Client: A histidine sits on a helix of my target, NifW from Methylacidiphilum infernorum, facing an 88-residue minibinder.

Target: MADSFLKKMEKLEAAEDFFKLLEIPYDIKVLRVYRLHILQRFHDYISAGSRDVGTQTEEQLKQYYGSLLEKAYRDFVHSTAQEEKVFKVFKEQQPASPRTEVRFVSLDSLIGGSKLKSKTL

Starting binder: GYRVEILLTHDRPISDEAAASLRRKQRSHKYMPDAEFRRESDRVVTLIFDYPSDNLIEIILLYYSFYEYARMLLGYKGWSVRARAERQ

Co-folded model of the target and the binder:
């Protein structure tokens, strides 16, 4: 249940994929300008909250994290006053990034067996 | 919490100037300002730190945000990222 949600999160390739997984509509112009700020704010909201991931269903986790991502996104919508055109939010059908721009290693595989090697500098 | 290792890799050598920019960003980062910044090779930078939360989603956000920063600052092509997290 929670493991299935985490595995989906681990497979994301671009910032847009967080919105698609959590089913939060977005304006690509806002995301392109503020993607790092939105992700930082999303992290802030996650860190400030308390959530027992192990006892929640995938749908409960999507609703919870979706509400936090939407809040983080909304914090920056009004910061783009110059971007307030008559433009409907288009759903992106594909990620903006080619697959070769993202390499993702499953955290489950690393947690289960890898030793972190520390090099003293 | 977790012991976290983020490996950022490029297809071509990362210049000293580019590495310095990545280090400045890491040092100003809210959640990993004290990470050990290590050049493993001319193509690989590693961040190593302890992260106090047990929420793996926060760790996923850390490496994606740093990866996105590298692409925005230094060019969108050729970068890849890996992360390891070991429970403490």
């Amino acid at each position: 249940m929670a493991d299935s949600f985490l595995k989906k999160m681990e497979k994301l390739e671009a910032a847009e994929d967080f919105f698609k997984l959590l089913e939060i509509p977005y304006d690509i112009k806002v995301l392109r300008v503020y993607r790092l700020h939105i992700l930082q704010r999303f992290h802030d909201y996650i860190s400030a909250g308390s959530r027992d991931v192990g006892t929640q269903t995938e749908e409960q986790l999507k609703q919870y994290y979706g509400s936090l991502l939407e809040k983080a996104y909304r914090d920056f919508v009004h910061s783009t006053a110059q971007e307030e055109k008559v433009f409907k939010v288009f759903k992106e059908q594909q990620p903006a990034s080619p697959r070769t721009e993202v390499r993702f290693v499953s955290l489950d595989s690393l947690i289960g067996g890898s030793k972190l090697k520390s090099k003293t500098l | 919490g977790y012991r976290v290792e983020i490996l950022l890799t490029h297809d071509r050598p990362i210049s000293d100037e580019a590495a310095a920019s990545l280090r400045r960003k890491q040092r100003s980062h809210k959640y990993m300002p004290d990470a050990e910044f290590r050049r493993e090779s001319d193509r690989v930078v590693t961040l190593i730190f302890d992260y106090p939360s047990d929420n793996l989603i926060e760790i996923i956000l850390l490496y994606y945000s740093f990866y996105e920063y590298a692409r925005m600052l230094l060019g969108y092509k050729g970068w890849s990222v890996r992360a390891r997290a070991e429970r403490q």

What surrounds it?

Consultant: That is target His43, met by binder Tyr31, Tyr51, Glu58, Leu61 and Leu62. The binder's second helix supplies most of the interface. All structures and binding outcomes here are computed, not measured.

Client: Does the first step, p.Glu36Thr + p.Met72Ala, hurt or help binding?

Consultant: Neither, by prediction, so the start remains the working design. Binder strand position 36 makes no lasting contact either way. Alanine at helix position 72 gives up methionine's packing against target Arg35 and Leu36, perhaps offset by new contacts as the binder shifts.

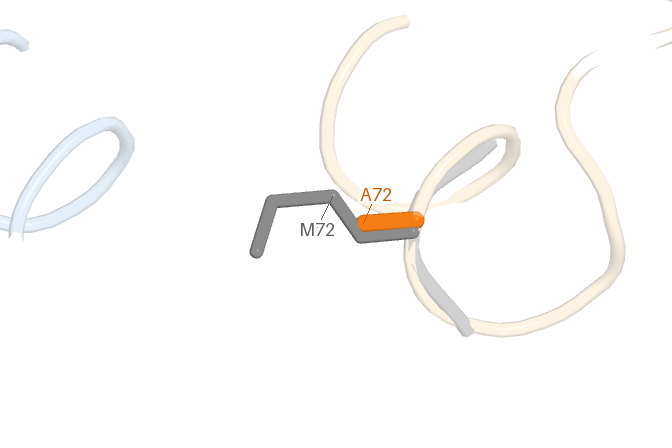
Close-up of p.Met72Ala, with old side chain gray and new orange; target residues, otherwise blue, are too distant to appear. The close-ups each come from a single predicted structure, whose polar contacts are dashed; some don't hold up in repeat predictions, and the text doesn't count them.

Client: Would p.Arg3Met + p.Tyr31Gln lose grip on the target?

Consultant: Yes, its predicted grip loosens greatly. In a binder loop, Tyr31 lies against target His43 and Ser47 and hydrogen-bonds to Asp44. Glutamine bonds to target Gln40 and His43 instead, while binder Glu58 loses its His43 bond. Losing the ring may matter, though the new strand Met3, touching target Lys119, could contribute.

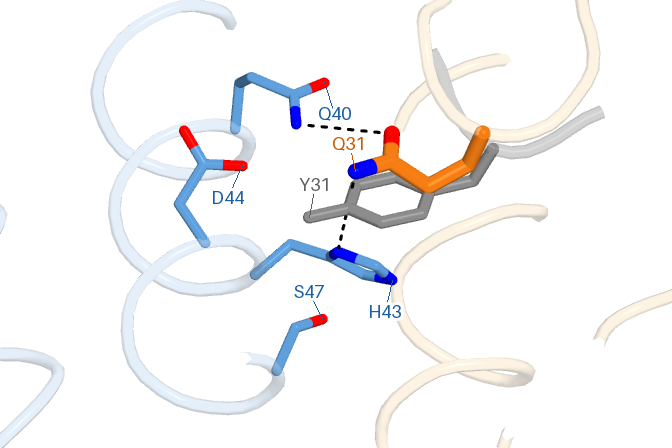
Binder p.Tyr31Gln beside target Gln40, His43, Asp44 and Ser47.

Client: Would p.Arg38Leu + p.Glu40Thr be a step backward?

Consultant: No, the prediction is more like standing still. Both strand positions start without stable contacts. Leucine reaches target Ser118, Lys119 and Thr120, and threonine grazes the same tail, without evident benefit.

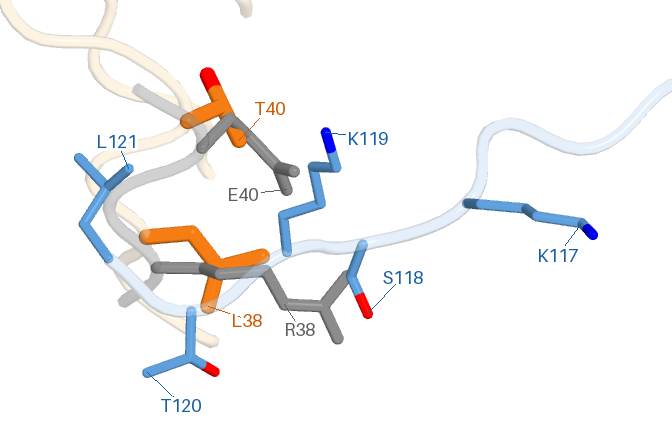
Binder p.Arg38Leu + p.Glu40Thr beside target Lys117 through Leu121.

Client: Would you expect p.Arg71Lys + p.Ala83Ile to destabilise the complex?

Consultant: Yes, it is predicted to be destabilised. Previously marginal, helix position 71 now rests on target Phe104 and strand position 83 on Leu107. But the binder moves, parting its Ile57 from target Leu6 and breaking its Glu58 bond to His43, which may outweigh those gains.

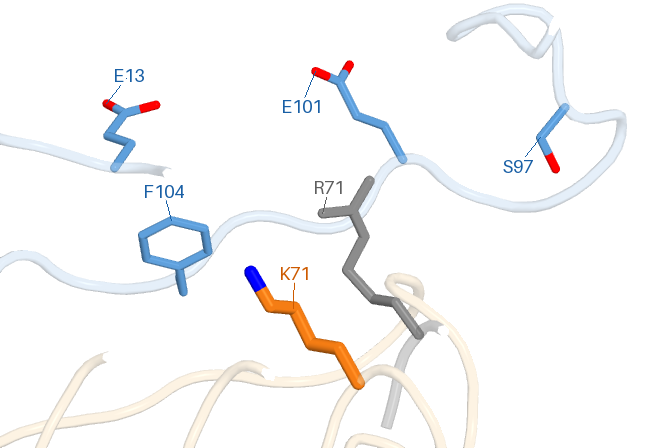
Binder p.Arg71Lys beside target Glu13, Ser97, Glu101 and Phe104.

Client: Does p.Tyr63Ala + p.Tyr64Ala + p.Tyr67Asn give the target a stronger partner?

Consultant: Yes, a far stronger predicted partner, and the new working design. Along the second helix, position 63 leaves target Phe104. Position 64 loses its bond to target Leu12 but still touches Glu13 and Phe18, and position 67 switches its hydrogen bond from the target backbone at Glu101 to Glu13. Shedding bulky rings plausibly seats the helix better: binder Leu61 now reaches target Leu39, and binder Glu68 bonds to the backbone of target Ala15. No single change can take the credit.

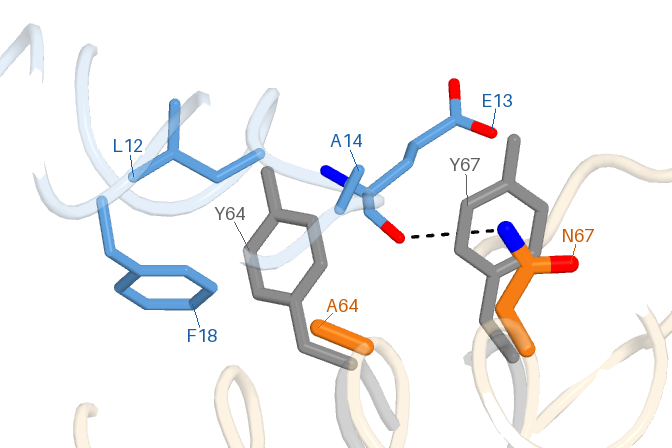
Binder p.Tyr64Ala + p.Tyr67Asn beside target Leu12, Glu13, Ala14 and Phe18.

Client: Does p.Leu56Pro + p.Tyr69Phe help or hurt?

Consultant: Neither, as modelled. These helix positions keep their respective target partners, Leu6 and Leu36, suggesting that the hydroxyl at 69 is dispensable.

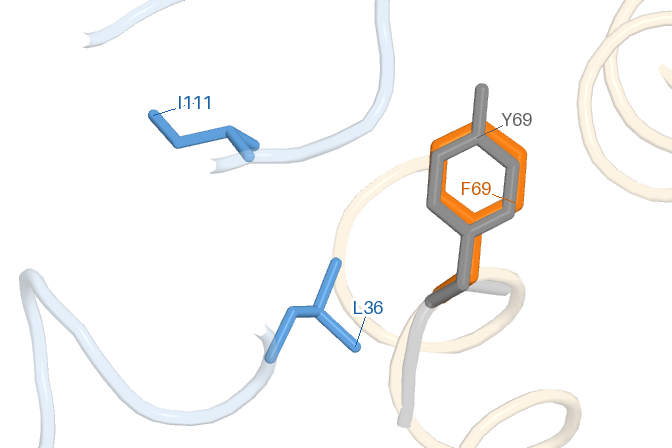
Binder p.Tyr69Phe beside target Leu36 and Ile111.

Client: Would p.Ser15Leu + p.Glu58Leu + p.Leu62Gln loosen the grip?

Consultant: Yes, a large loss is predicted. Leucine at helix position 58 still touches target His43 and Ile46 but cannot make glutamate's hydrogen bond to the histidine. At 62, glutamine only brushes the ring that leucine covered. Those losses probably outweigh a new contact between binder loop Leu15 and target Thr100.

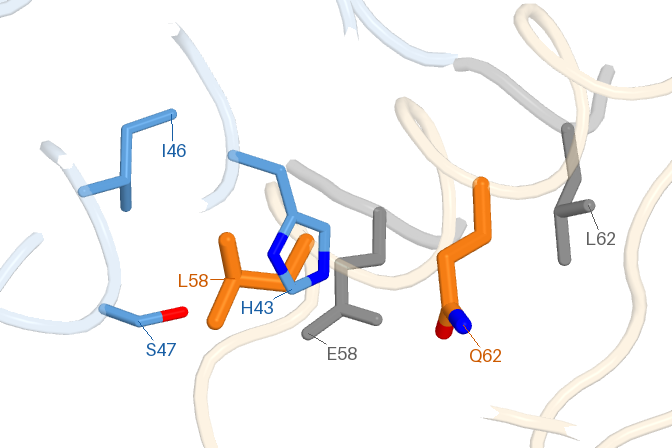
Binder p.Glu58Leu + p.Leu62Gln beside target His43, Ile46 and Ser47.

Client: Is p.Ser28Asn + p.Ala64Val + p.Trp79Phe a move backward?

Consultant: No, predicted binding stands still. Valine adds target Ala14 and Val102 to alanine's contacts, but in the shifted complex binder Asn67 loses its bond to target Glu13. Position 28, in the first helix, stays unengaged, and strand position 79 stays peripheral.

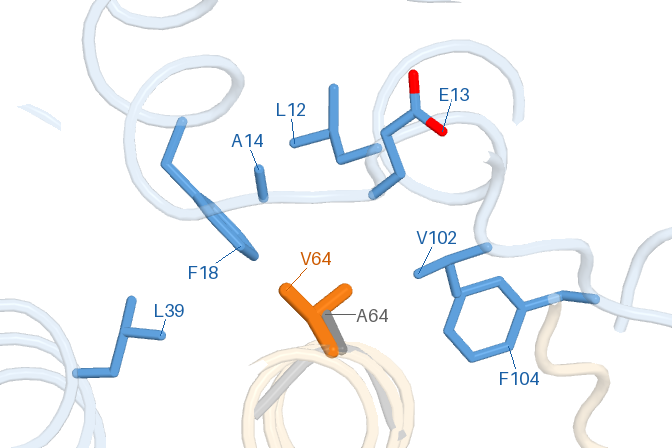
Binder p.Ala64Val with target neighbours including Glu13, Ala14, Phe18 and Val102.

Client: Should p.Tyr31Leu + p.Asn55Gln destabilise the complex?

Consultant: Yes, lower stability is expected. Leucine keeps contact with target His43 but lacks tyrosine's hydroxyl for Asp44. Glutamine at loop position 55 retains the bond to target Tyr65 and adds one to the Ile46 backbone, while binder Leu56 and Ile57 leave target Leu6. Either change could be responsible.

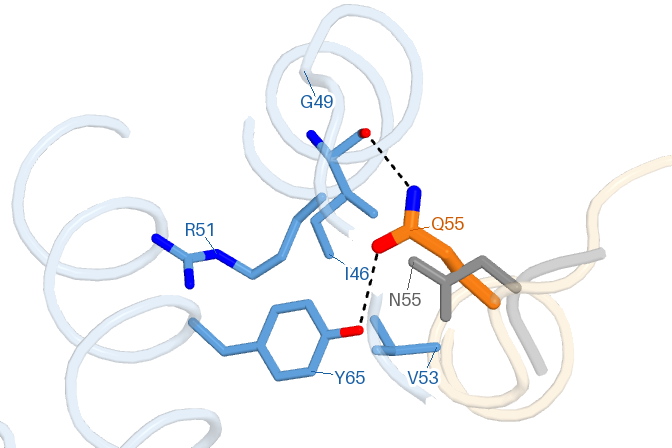
Binder p.Asn55Gln with target neighbours including Ile46, Val53 and Tyr65.

Client: Does p.Ala64Val + p.Tyr76Pro make a stronger partner than the working design?

Consultant: Yes, slightly stronger by prediction, so both changes carry forward. Valine keeps target Glu13 and Phe18 and adds Leu12 and Ala14, plausibly a snugger fit. Loop Pro76 drops tyrosine's faint touch on target Arg35. Since valine also appears in an earlier neutral step, its value may depend on the accompanying changes.

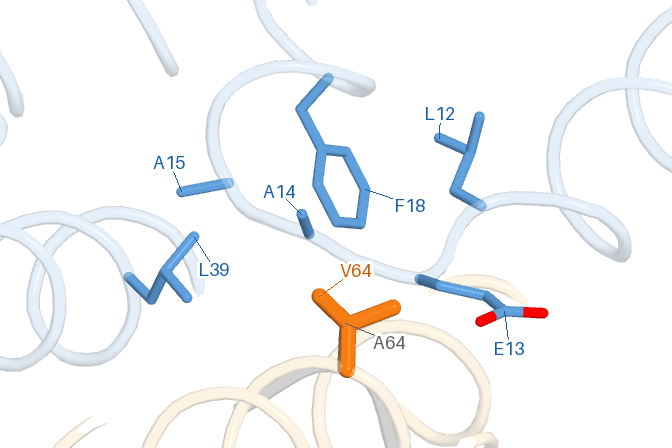
Binder p.Ala64Val beside target Leu12 through Ala15, Phe18 and Leu39.

Client: Is p.Leu7Thr + p.Trp79Phe helpful or harmful?

Consultant: Neither, in the prediction. Strand position 7 gains contact with target Leu107 and Ile111, while 79 swaps one glancing contact for others. Binder Asn67 loses its bond to target Glu13, possibly cancelling any gain.

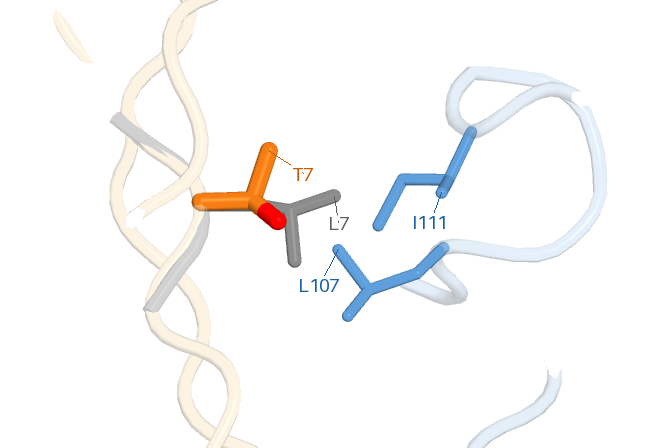
Binder p.Leu7Thr beside target Leu107 and Ile111.

Client: Would a p.Leu7Thr + p.Ser28Asn variant lose its hold?

Consultant: No, its computed hold stays about the same. Neither position engages the target consistently before or after, so threonine's contacts from the previous step do not recur.

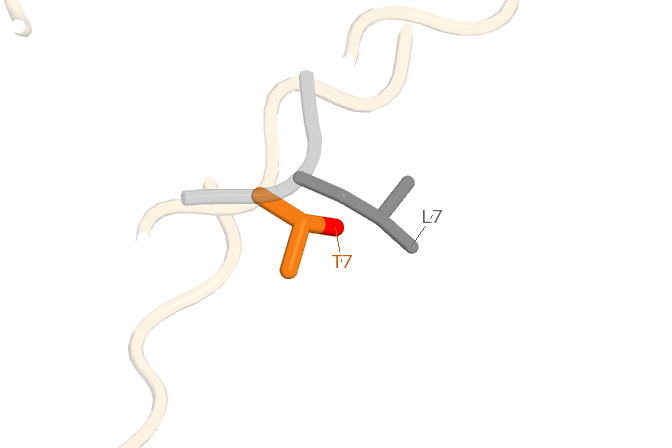
Binder p.Leu7Thr, with no target residue near enough to draw.

Client: Would p.Lys25Phe + p.Trp79Phe set the binder back?

Consultant: No, it is a slight predicted advance and becomes the working design. In the first helix, phenylalanine replaces an unengaged lysine and settles against target Leu36, while position 79 loses its light touch on target Glu13. The hydrophobic pairing is the likelier cause, since the other steps containing Phe79 are neutral, but it is never tested alone.

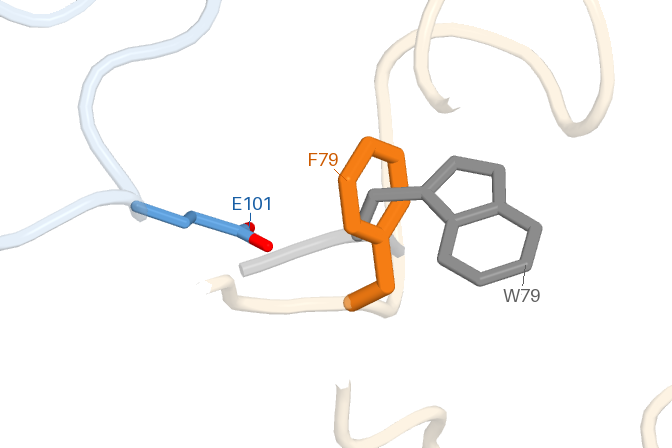
Binder p.Trp79Phe beside target Glu101.

Client: Do you expect p.Tyr31Ser + p.Tyr51Thr to make the complex less stable?

Consultant: Yes, modelled stability falls. Serine bonds to target His43 but surrenders tyrosine's packing and its Asp44 bond. At strand position 51, threonine loses the His43 bond, as does binder Glu58. The shorter side chains seem unable to maintain this network.

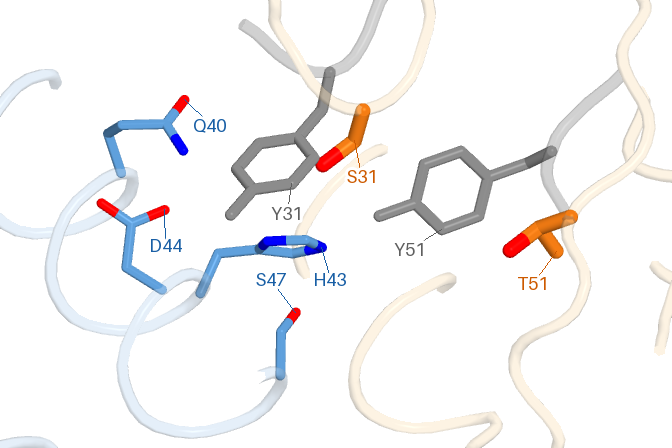
Binder p.Tyr31Ser + p.Tyr51Thr beside target Gln40, His43, Asp44 and Ser47.

Client: Does the target get a stronger partner with p.Asn67Tyr + p.Ala83Phe?

Consultant: No, an equivalent one is predicted. Tyrosine exchanges asparagine's hydrogen bond for packing against target Glu13 and Ala14, and position 83 remains marginal. A ring at 67 therefore seems tolerable when 63 and 64 are smaller.

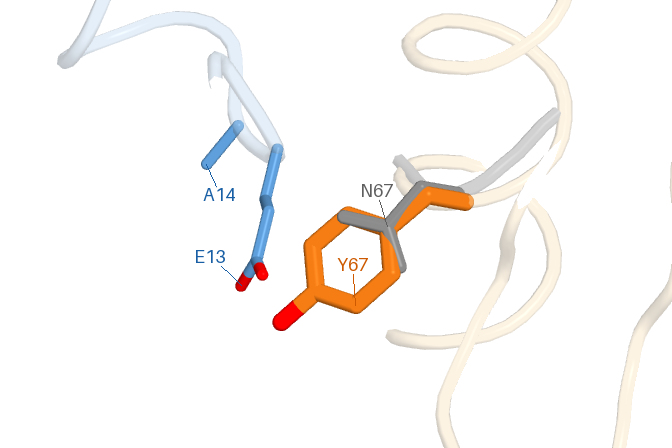
Binder p.Asn67Tyr beside target Glu13 and Ala14.

Client: Does p.His29Arg + p.Leu56Pro + p.Ala83Val hurt or help?

Consultant: Neither, as computed. Binder loop Arg29 bonds to target Gln40, which histidine only skims. Proline keeps target Leu6 and adds Ile111, and the once marginal position 83 forms backbone bonds with target Asp108 and Leu110. The contacts do not explain why nothing improves.

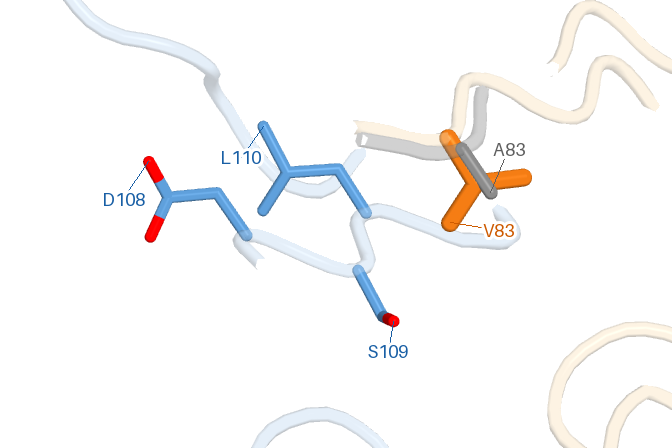
Binder p.Ala83Val beside target Asp108, Ser109 and Leu110.

Client: Which design is best overall?

Consultant: The one carrying p.Lys25Phe + p.Tyr63Ala + p.Tyr64Val + p.Tyr67Asn + p.Tyr76Pro + p.Trp79Phe. Its predicted binding is far better than the start's, and its interface is modelled with confidence.

Final binder: GYRVEILLTHDRPISDEAAASLRRFQRSHKYMPDAEFRRESDRVVTLIFDYPSDNLIEIILLAVSFNEYARMLLGPKGFSVRARAERQ

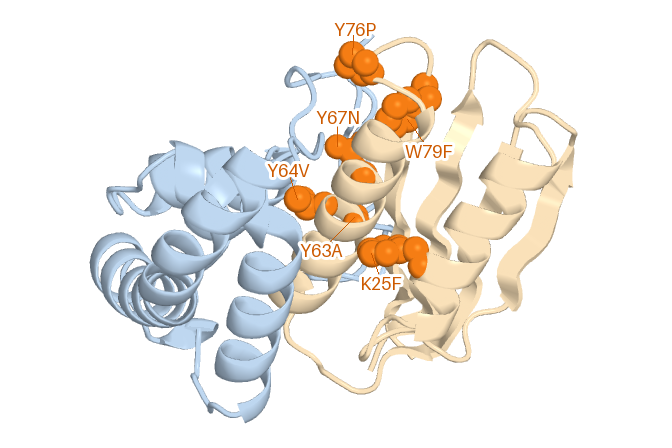
The final complex, target pale blue and binder pale orange, with side chains that differ from the start as orange spheres.

Client: So what does this target want from a binder?

Consultant: Around target His43 and Asp44, the predictions favor hydrogen bonding backed by packing: binder Tyr31, Tyr51 and Glu58, with leucines at 61 and 62 and a salt bridge from Lys30. Every step replacing Tyr31 or Glu58 fares worse, though always alongside other changes.

Facing target Glu13, Ala14 and Phe18, they favor a compact side chain at binder 64, alanine or valine, with alanine beside it at 63. Position 67 accepts asparagine or tyrosine. The best design also sets its Ile57 and Ile60 against target Met9, covers target Leu36 with its Phe25, Tyr69 and Met72, and pairs its acidic Glu68 with target Arg35.

They argue against crowding 63, 64 and 67 with tyrosines together, stripping the histidine's partners, or relying on extra contacts with the target's C-terminal tail, which bring no consistent predicted gain.